# Recognition of the phosphocarrier protein HPr by a designed nanobody

The starting design is a 117-residue nanobody that sets all three of its CDR loops against a largely helical face of its target, the phosphocarrier protein HPr from Eubacteriales. All structures and binding effects here are computed, and none of these nanobodies has been made or assayed.

Target sequence: MTTLNTKLINQQGLHARPATLFCKEASQFKSDIKLVYGDKEGNAKSLIALLAMGLTSGAELQVVAEGEDEEAAAKHMADFIGTFQE

Starting nanobody: QLQLVESGGGLVQAGGSMRLSCAASGFTFVYYYGWHRQAPGKQRELVAKIVASRATYDDSVKGRFTISRDNTKNTVYLQMNSLKVEDTAVYYCAAVDWYDGEEYTYWGQGTQVTVSS

Co-folded model of the target and the binder:
Amino acid sequence: MTTLNTKLINQQGLHARPATLFCKEASQFKSDIKLVYGDKEGNAKSLIALLAMGLTSGAELQVVAEGEDEEAAAKHMADFIGTFQE
Amino acid sequence: QLQLVESGGGLVQAGGSMRLSCAASGFTFVYYYGWHRQAPGKQRELVAKIVASRATYDDSVKGRFTISRDNTKNTVYLQMNSLKVEDTAVYYCAAVDWYDGEEYTYWGQGTQVTVSS
Repeated sequence: MTTLNTKLINQQGLHARPATLFCKEASQFKSDIKLVYGDKEGNAKSLIALLAMGLTSGAELQVVAEGEDEEAAAKHMADFIGTFQE
Repeated sequence: QLQLVESGGGLVQAGGSMRLSCAASGFTFVYYYGWHRQAPGKQRELVAKIVASRATYDDSVKGRFTISRDNTKNTVYLQMNSLKVEDTAVYYCAAVDWYDGEEYTYWGQGTQVTVSS
């Protein structure tokens, strides 16, 4: 299990467009991947789960990956979420 | 206006090194960047691709080329080491946006790299 911290810096948060790209990128990994924000968590490979978390701009959250490629998955997804600009 | 400007190309001897730069301007979002190349009489081929900080490479350049990006400058680099004559080509920077389930590729004008024996 690999856990990395990250932050949403884009103005609109994890809305439909960035959530769809996040889900697409997460699905390339064999590991189970989830986002954790306080008491909320969501499967990163499920668009509906990501949108249900209601993550807004400035949210500090964790990427949690578990599986054979967990280190690569956690690093990539944490870095990827940090690149959203709008 | 959207712009990709490549620089750093030129003539270099085999075994040498060269660094290409690509400055991106006017983009509000870029899904990933890539470097492609086209040798005379051949099709354009992907050389390196970077999504966030994760790089992937064509087998012909693995271990010799490194793609990187500087998000504060909106600039993408291709460090080319141990250059071979077969690396001679026009190198193109690409910025790929994603919208409504489709990828949209924007190309730079290209920079010539010539590797002499």

Residues are numbered sequentially along each chain, without an antibody numbering scheme. In CDR1, the nanobody's F29 lies against HPr R17, L21 and F84, while Y31 rests on HPr L21, E25 and F80 and hydrogen-bonds to K24 and E25. In CDR2, V51 meets HPr H76 and F80, A52 meets HPr D79 and F80, S53 hydrogen-bonds to HPr D79, and R54 leans on the target's own F29 and H76. CDR3 gathers around HPr R17: D97 forms a salt bridge with it, Y99 lies against it, and W98 adds a backbone hydrogen bond while covering HPr R17, T20 and L21.

Each step alters the baseline, meaning the best design so far.

1. The first step combines T28L, A52H and D97V. T28 grazes HPr Q85 and E86, A52 sits against HPr D79 and F80, and D97 pairs with HPr R17. The set is predicted to impair binding severely and is dropped. The variant cannot be placed reliably on the target. Valine cannot form the salt bridge, and histidine may crowd the helix bearing HPr F80, but the effects of the three changes cannot be separated.

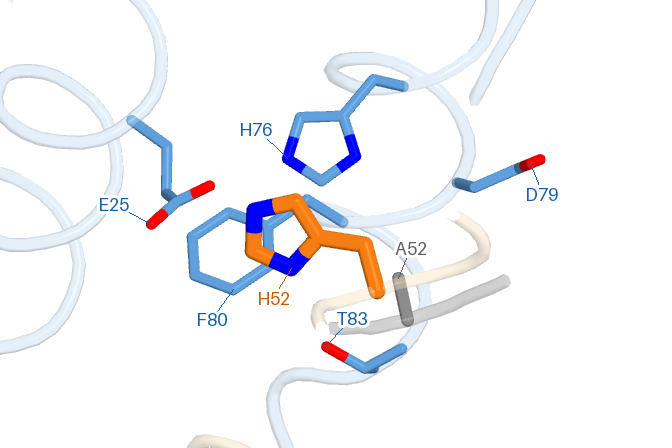
A52H is laid onto the baseline pose near HPr H76, D79 and F80, with the old side chain gray, the new one orange and target residues blue. Throughout, dashed lines are the polar contacts of just the one model drawn; the description keeps to bonds found in a majority of the models.

2. W98F shrinks the aromatic side chain that covers HPr R17, T20 and L21. The calculation favors the change, and it enters the baseline. F98 keeps the backbone hydrogen bond to R17 and the contacts with T20 and L21, but no longer packs against R17. Nearby, the nanobody's Y31 trades its hydrogen bond to HPr K24 for a packing contact. A single ring may fit this patch of helix more comfortably than the broader indole.

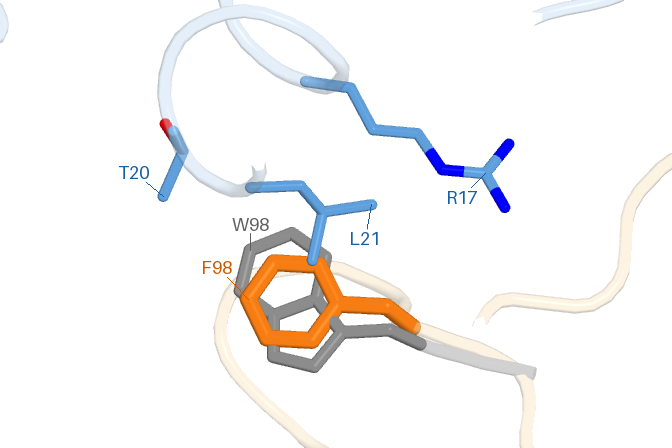
W98F is shown beside HPr R17, T20 and L21.

3. S53K replaces the serine that hydrogen-bonds to HPr D79 with a long, positively charged residue. It is predicted to improve binding and is carried forward. The hydrogen bond gives way to packing against D79. No salt bridge appears, although a general attraction between the amine and the acidic side chain may contribute.

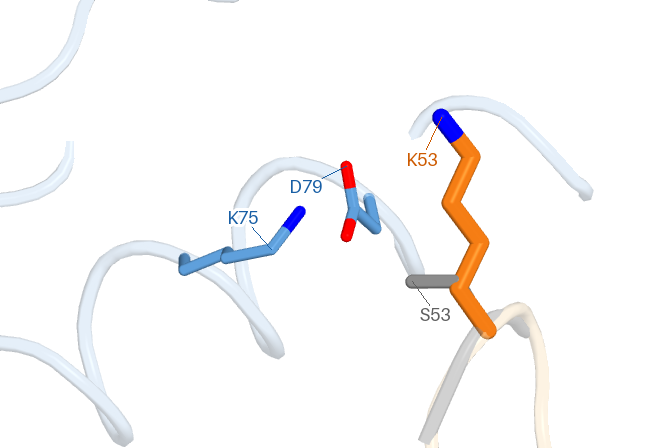
S53K appears with HPr K75 and D79.

4. T28L, Y31H and A52S are made together. T28 brushes HPr Q85, and A52 meets HPr D79 and F80. Y31 spans HPr L21, K24, E25 and F80, with a hydrogen bond to E25. The combination is strongly disfavored by the calculation, so the baseline stands. No dependable binding geometry emerges. Histidine may be too short to reproduce tyrosine's broad contact, though either of the other changes could share the blame.

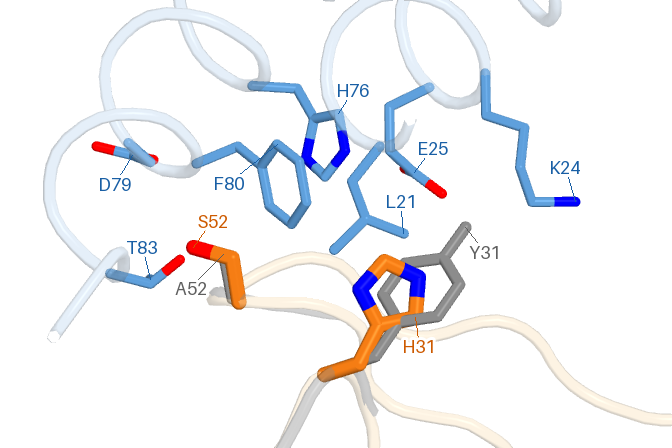
Y31H and A52S are laid onto the baseline pose among HPr L21, K24, E25, D79 and F80.

5. V51H puts an imidazole in place of the valine lodged against HPr E25, H76 and F80. This is predicted to diminish binding sharply, and valine stays. The model finds no convincing arrangement for the complex. A compact, nonpolar side chain probably suits the space beside the two target rings better than a larger, more polar one.

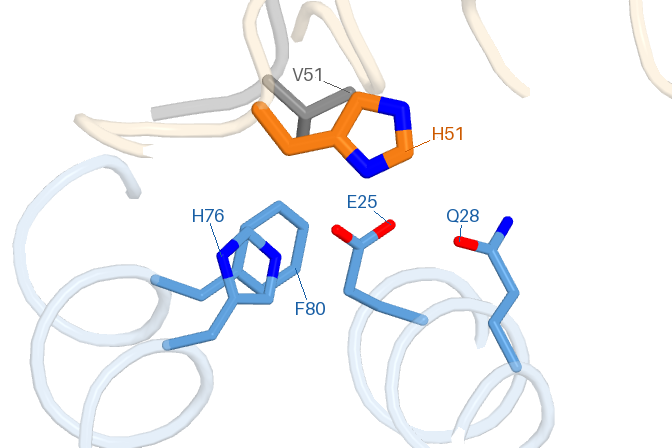
V51H is drawn with HPr E25, Q28, H76 and F80.

6. K53R exchanges the lysine resting on HPr D79 for another positive residue. The change is predicted to impair binding and is not kept. Arginine makes only glancing contact with D79. Positive charge alone therefore seems insufficient, and the flat guanidinium group may settle here less easily than the slender end of lysine.

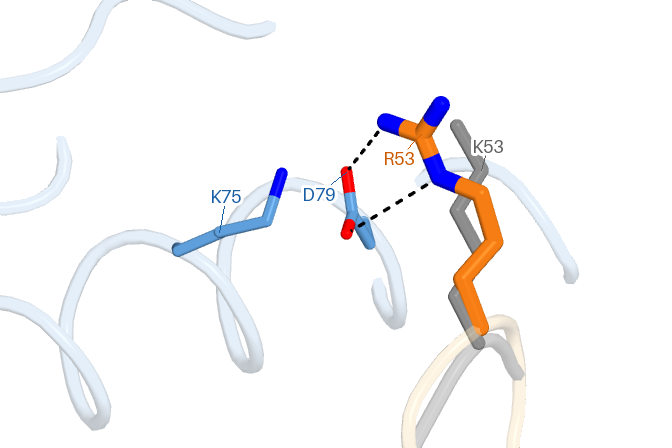
K53R is shown near HPr K75 and D79.

7. K53Y places an aromatic ring at the same site, where lysine lies along HPr D79. The calculation disfavors it heavily, and lysine remains. The variant's position on HPr is too uncertain for contacts to be read. Losing a flexible, positive side chain beside an acidic residue is a plausible cost.

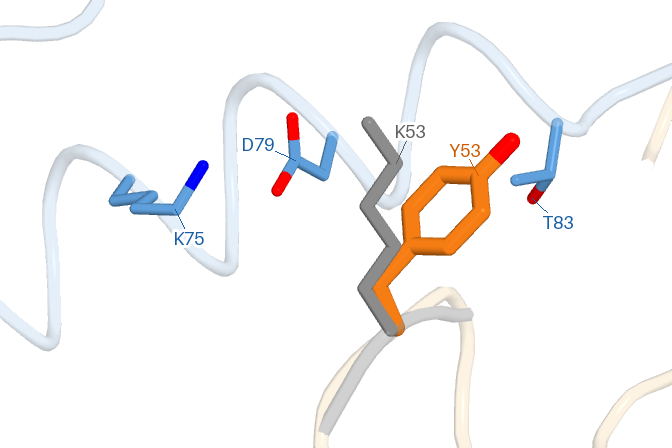
K53Y appears with HPr K75, D79 and T83.

8. A52M lengthens the small side chain that faces HPr D79 and F80. It is predicted to impair binding greatly and is discarded. No trustworthy pose results. Because this change is made alone, it gives direct evidence about position 52: the loop probably runs too close to the helix to admit methionine, however well that residue might otherwise suit a phenylalanine neighbor.

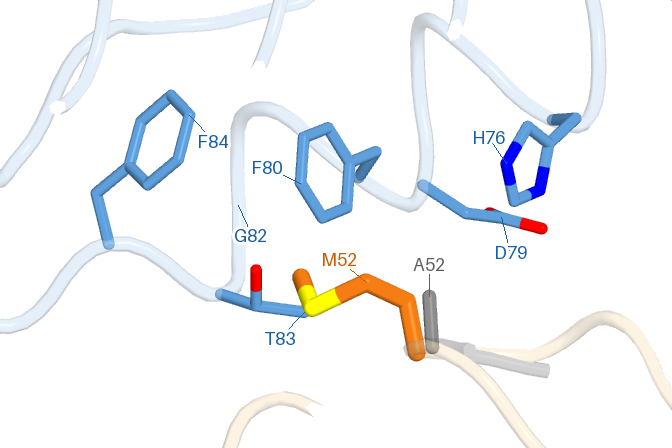
A52M is laid onto the baseline pose beside HPr D79, F80, T83 and F84.

9. K53V substitutes a short, branched residue for the lysine that contacts HPr D79. The change is predicted to diminish binding steeply, leaving the baseline as it is. The complex cannot be modelled with confidence. Valine has neither the reach nor the charge of lysine, and it presumably offers little to a carboxylate.

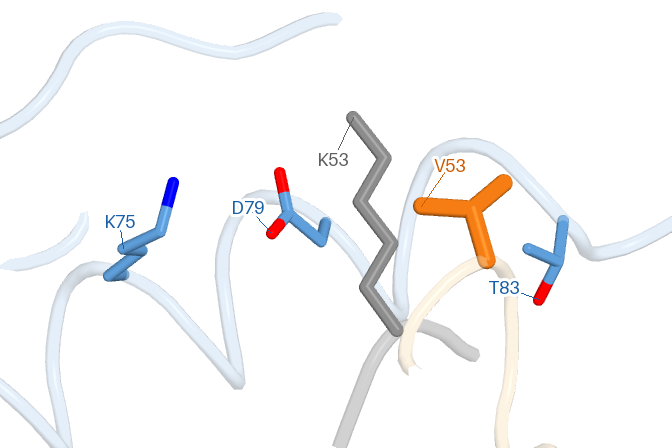
K53V is drawn alongside HPr K75, D79 and T83.

10. This step joins T28E, F29L and A52G. In the nanobody, T28 skims HPr Q85, F29 lies against HPr R17, L21 and F84, and A52 meets HPr D79 and F80. Together the changes are predicted to boost binding greatly, and all three join the baseline. L29 retains the partners of phenylalanine and adds HPr P18 and E86. E28 only brushes HPr R17, Q85 and E86, and G52 sits lightly by HPr F80 and T83. The framework residue N71 gains hydrogen bonds to HPr Q85 and the backbone of T83, while the nanobody's E103 loses a salt bridge with HPr K24. Smaller residues at 29 and 52 may let the nanobody settle closer to the target's C-terminal end, but this step cannot apportion the credit.

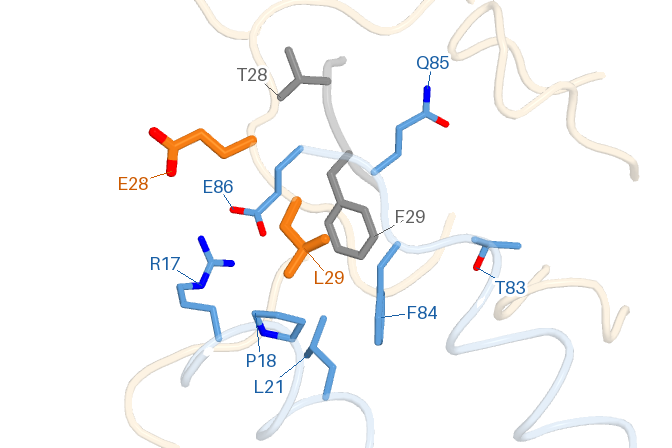
F29L and T28E are shown among HPr R17, P18, L21, F84, Q85 and E86.

11. R54H, F98N and E103Y come as a group. R54 leans on the target's F29 and H76, F98 now covers HPr T20, L21 and K24, and E103 just reaches HPr K24. The calculation strongly disfavors the group, and none of it is retained. The binding mode is left unresolved. A small polar amide would be a poor cover for HPr L21, although the changes at 54 and 103 may matter as well.

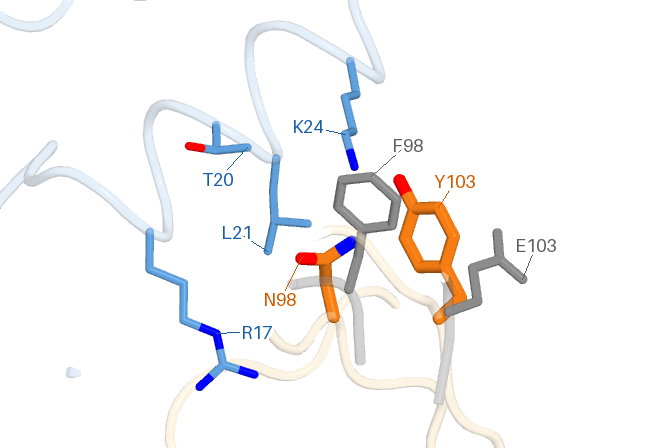
F98N and E103Y appear with HPr R17, T20, L21 and K24.

12. L29F restores the nanobody's original phenylalanine where leucine touches HPr R17, P18, L21, F84 and E86. The reversal is predicted to impair binding severely, so leucine stays. The ring keeps these partners except E86. The nanobody's N71 loses its hydrogen bonds to HPr T83 and Q85, and F98 loses contact with HPr T20, though framework R69 now meets HPr T83. This isolates leucine as important in the present background. The bulkier ring probably shifts the whole nanobody enough to disturb contacts elsewhere.

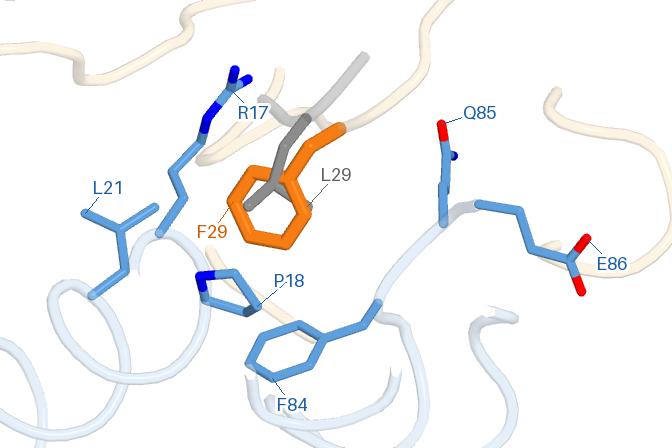
L29F is drawn with HPr R17, P18, L21, F84 and E86.

13. G52L, K53R and R54Q rewrite a stretch of CDR2. G52 grazes HPr F80 and T83, K53 lies along HPr D79, and R54 contacts the target's F29 and H76. These changes are predicted to diminish binding sharply and are set aside. No reliable placement is found. Crowding by leucine would agree with the methionine result at 52, but K53R is already disfavored alone, and the share due to R54Q is unknown.

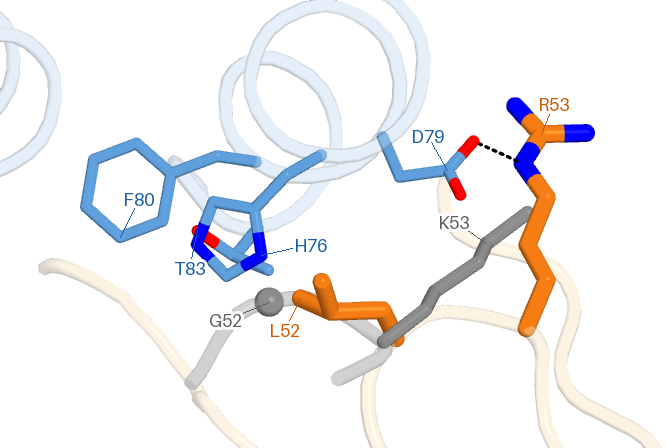
G52L and K53R are shown beside HPr H76, D79, F80 and T83.

14. K53N offers a short, neutral amide in place of the lysine on HPr D79. It is disfavored by the calculation, and the baseline is unchanged. Asparagine only skims HPr D79 and T83, and the nanobody's N71 loses its hydrogen bonds to HPr T83 and Q85. Reduced reach and the missing charge may together loosen this edge of the interface.

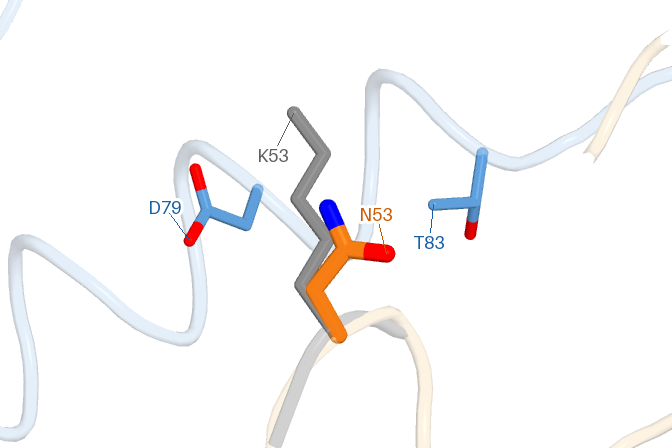
K53N appears next to HPr D79 and T83.

15. K53Y returns, now in a baseline carrying E28, L29 and G52, where lysine still contacts HPr D79. The change is predicted to impair binding, though less than in step 7, and is not adopted. Tyrosine rests against HPr D79 and T83. The nanobody's R69 gains contact with HPr T83 and N71 adds a backbone hydrogen bond to HPr Q85, while L29 loses HPr E86. These contacts do not readily explain the outcome, which may reflect the lost charge near D79.

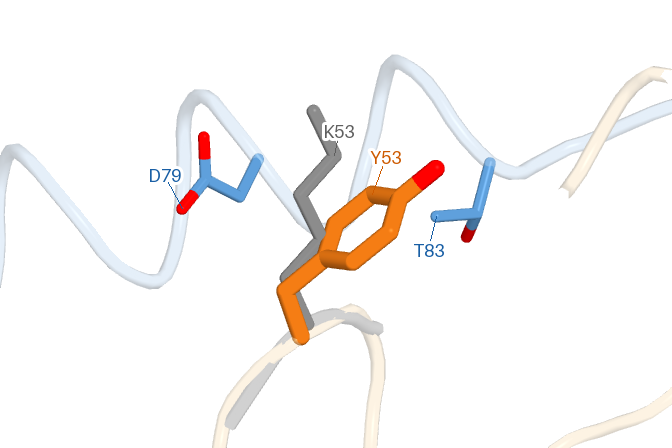
K53Y is drawn with HPr D79 and T83.

16. D97Y replaces the aspartate that forms a salt bridge with HPr R17. The calculation disfavors it by a wide margin, and aspartate is retained. The variant has no well-defined pose. Aromatic rings can stack with arginine, but this site appears to need the compact negative partner, a reading consistent with the loss of D97 in step 1.

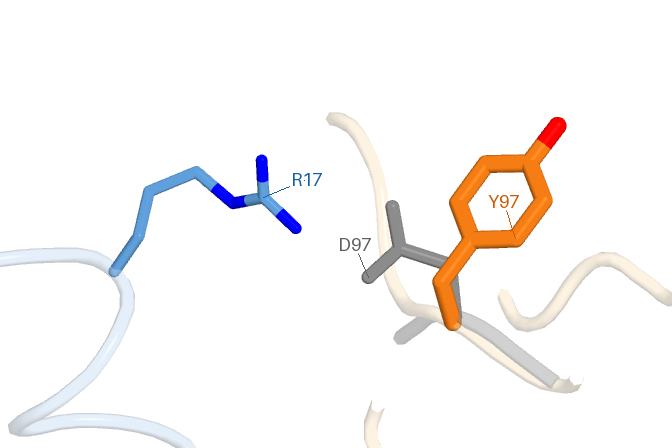
D97Y is laid onto the baseline pose beside HPr R17.

17. F98W brings back tryptophan where phenylalanine covers HPr T20, L21 and K24. It is predicted to diminish binding, so phenylalanine stays. W98 keeps those contacts and makes a backbone hydrogen bond to HPr R17, and the nanobody's R69 meets HPr T83. However, L29 loses HPr E86, and N71 loses its hydrogen bonds to HPr T83 and Q85. The result agrees with step 2 and suggests that the larger ring is accommodated at a cost to the fit elsewhere.

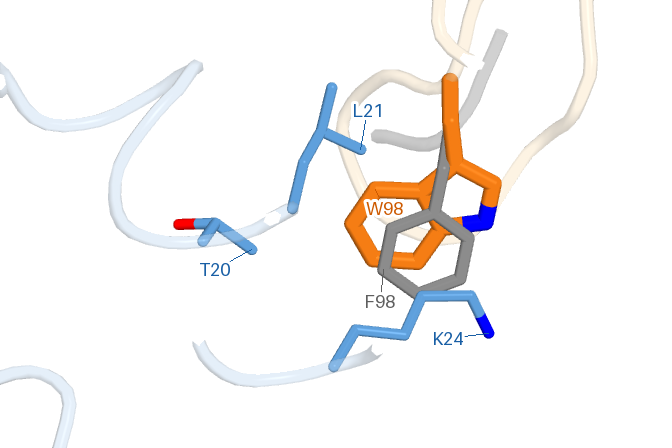
F98W is shown with HPr T20, L21 and K24.

The best design is the baseline reached in step 10, carrying T28E, F29L, A52G, S53K and W98F. Its interface is modelled with confidence, and it is predicted to bind far better than the starting nanobody.

Final nanobody: QLQLVESGGGLVQAGGSMRLSCAASGFELVYYYGWHRQAPGKQRELVAKIVGKRATYDDSVKGRFTISRDNTKNTVYLQMNSLKVEDTAVYYCAAVDFYDGEEYTYWGQGTQVTVSS

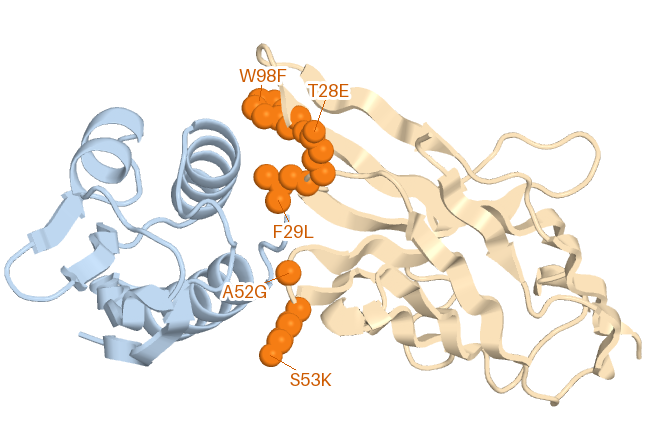
The final complex is shown with HPr in pale blue, the nanobody in pale orange and the side chains that differ from the start as orange spheres.

Against this face of HPr, the predictions favor moderately sized hydrophobic side chains around the target's L21, F80 and F84. Leucine at nanobody position 29 and phenylalanine at 98 have the clearest support, since restoring the larger original residue is disfavored at each. Position 51 is better served by valine than by histidine, and 52 appears to need a very small residue. Y31 and R54 make persistent contacts, but neither is varied alone, and the separate contributions of E28 and G52 are likewise unknown.

Around this core, the predictions favor an aspartate at 97 to pair with HPr R17 and a lysine at 53 beside HPr D79, where it outperforms serine, arginine, asparagine, valine and tyrosine. They also tend to favor a fit that lets framework N71 hydrogen-bond to HPr T83 and Q85. The changes to avoid are added bulk at 29, 51, 52 or 98, removal of the acid at 97, and replacement of the lysine at 53, even by a residue of the same charge.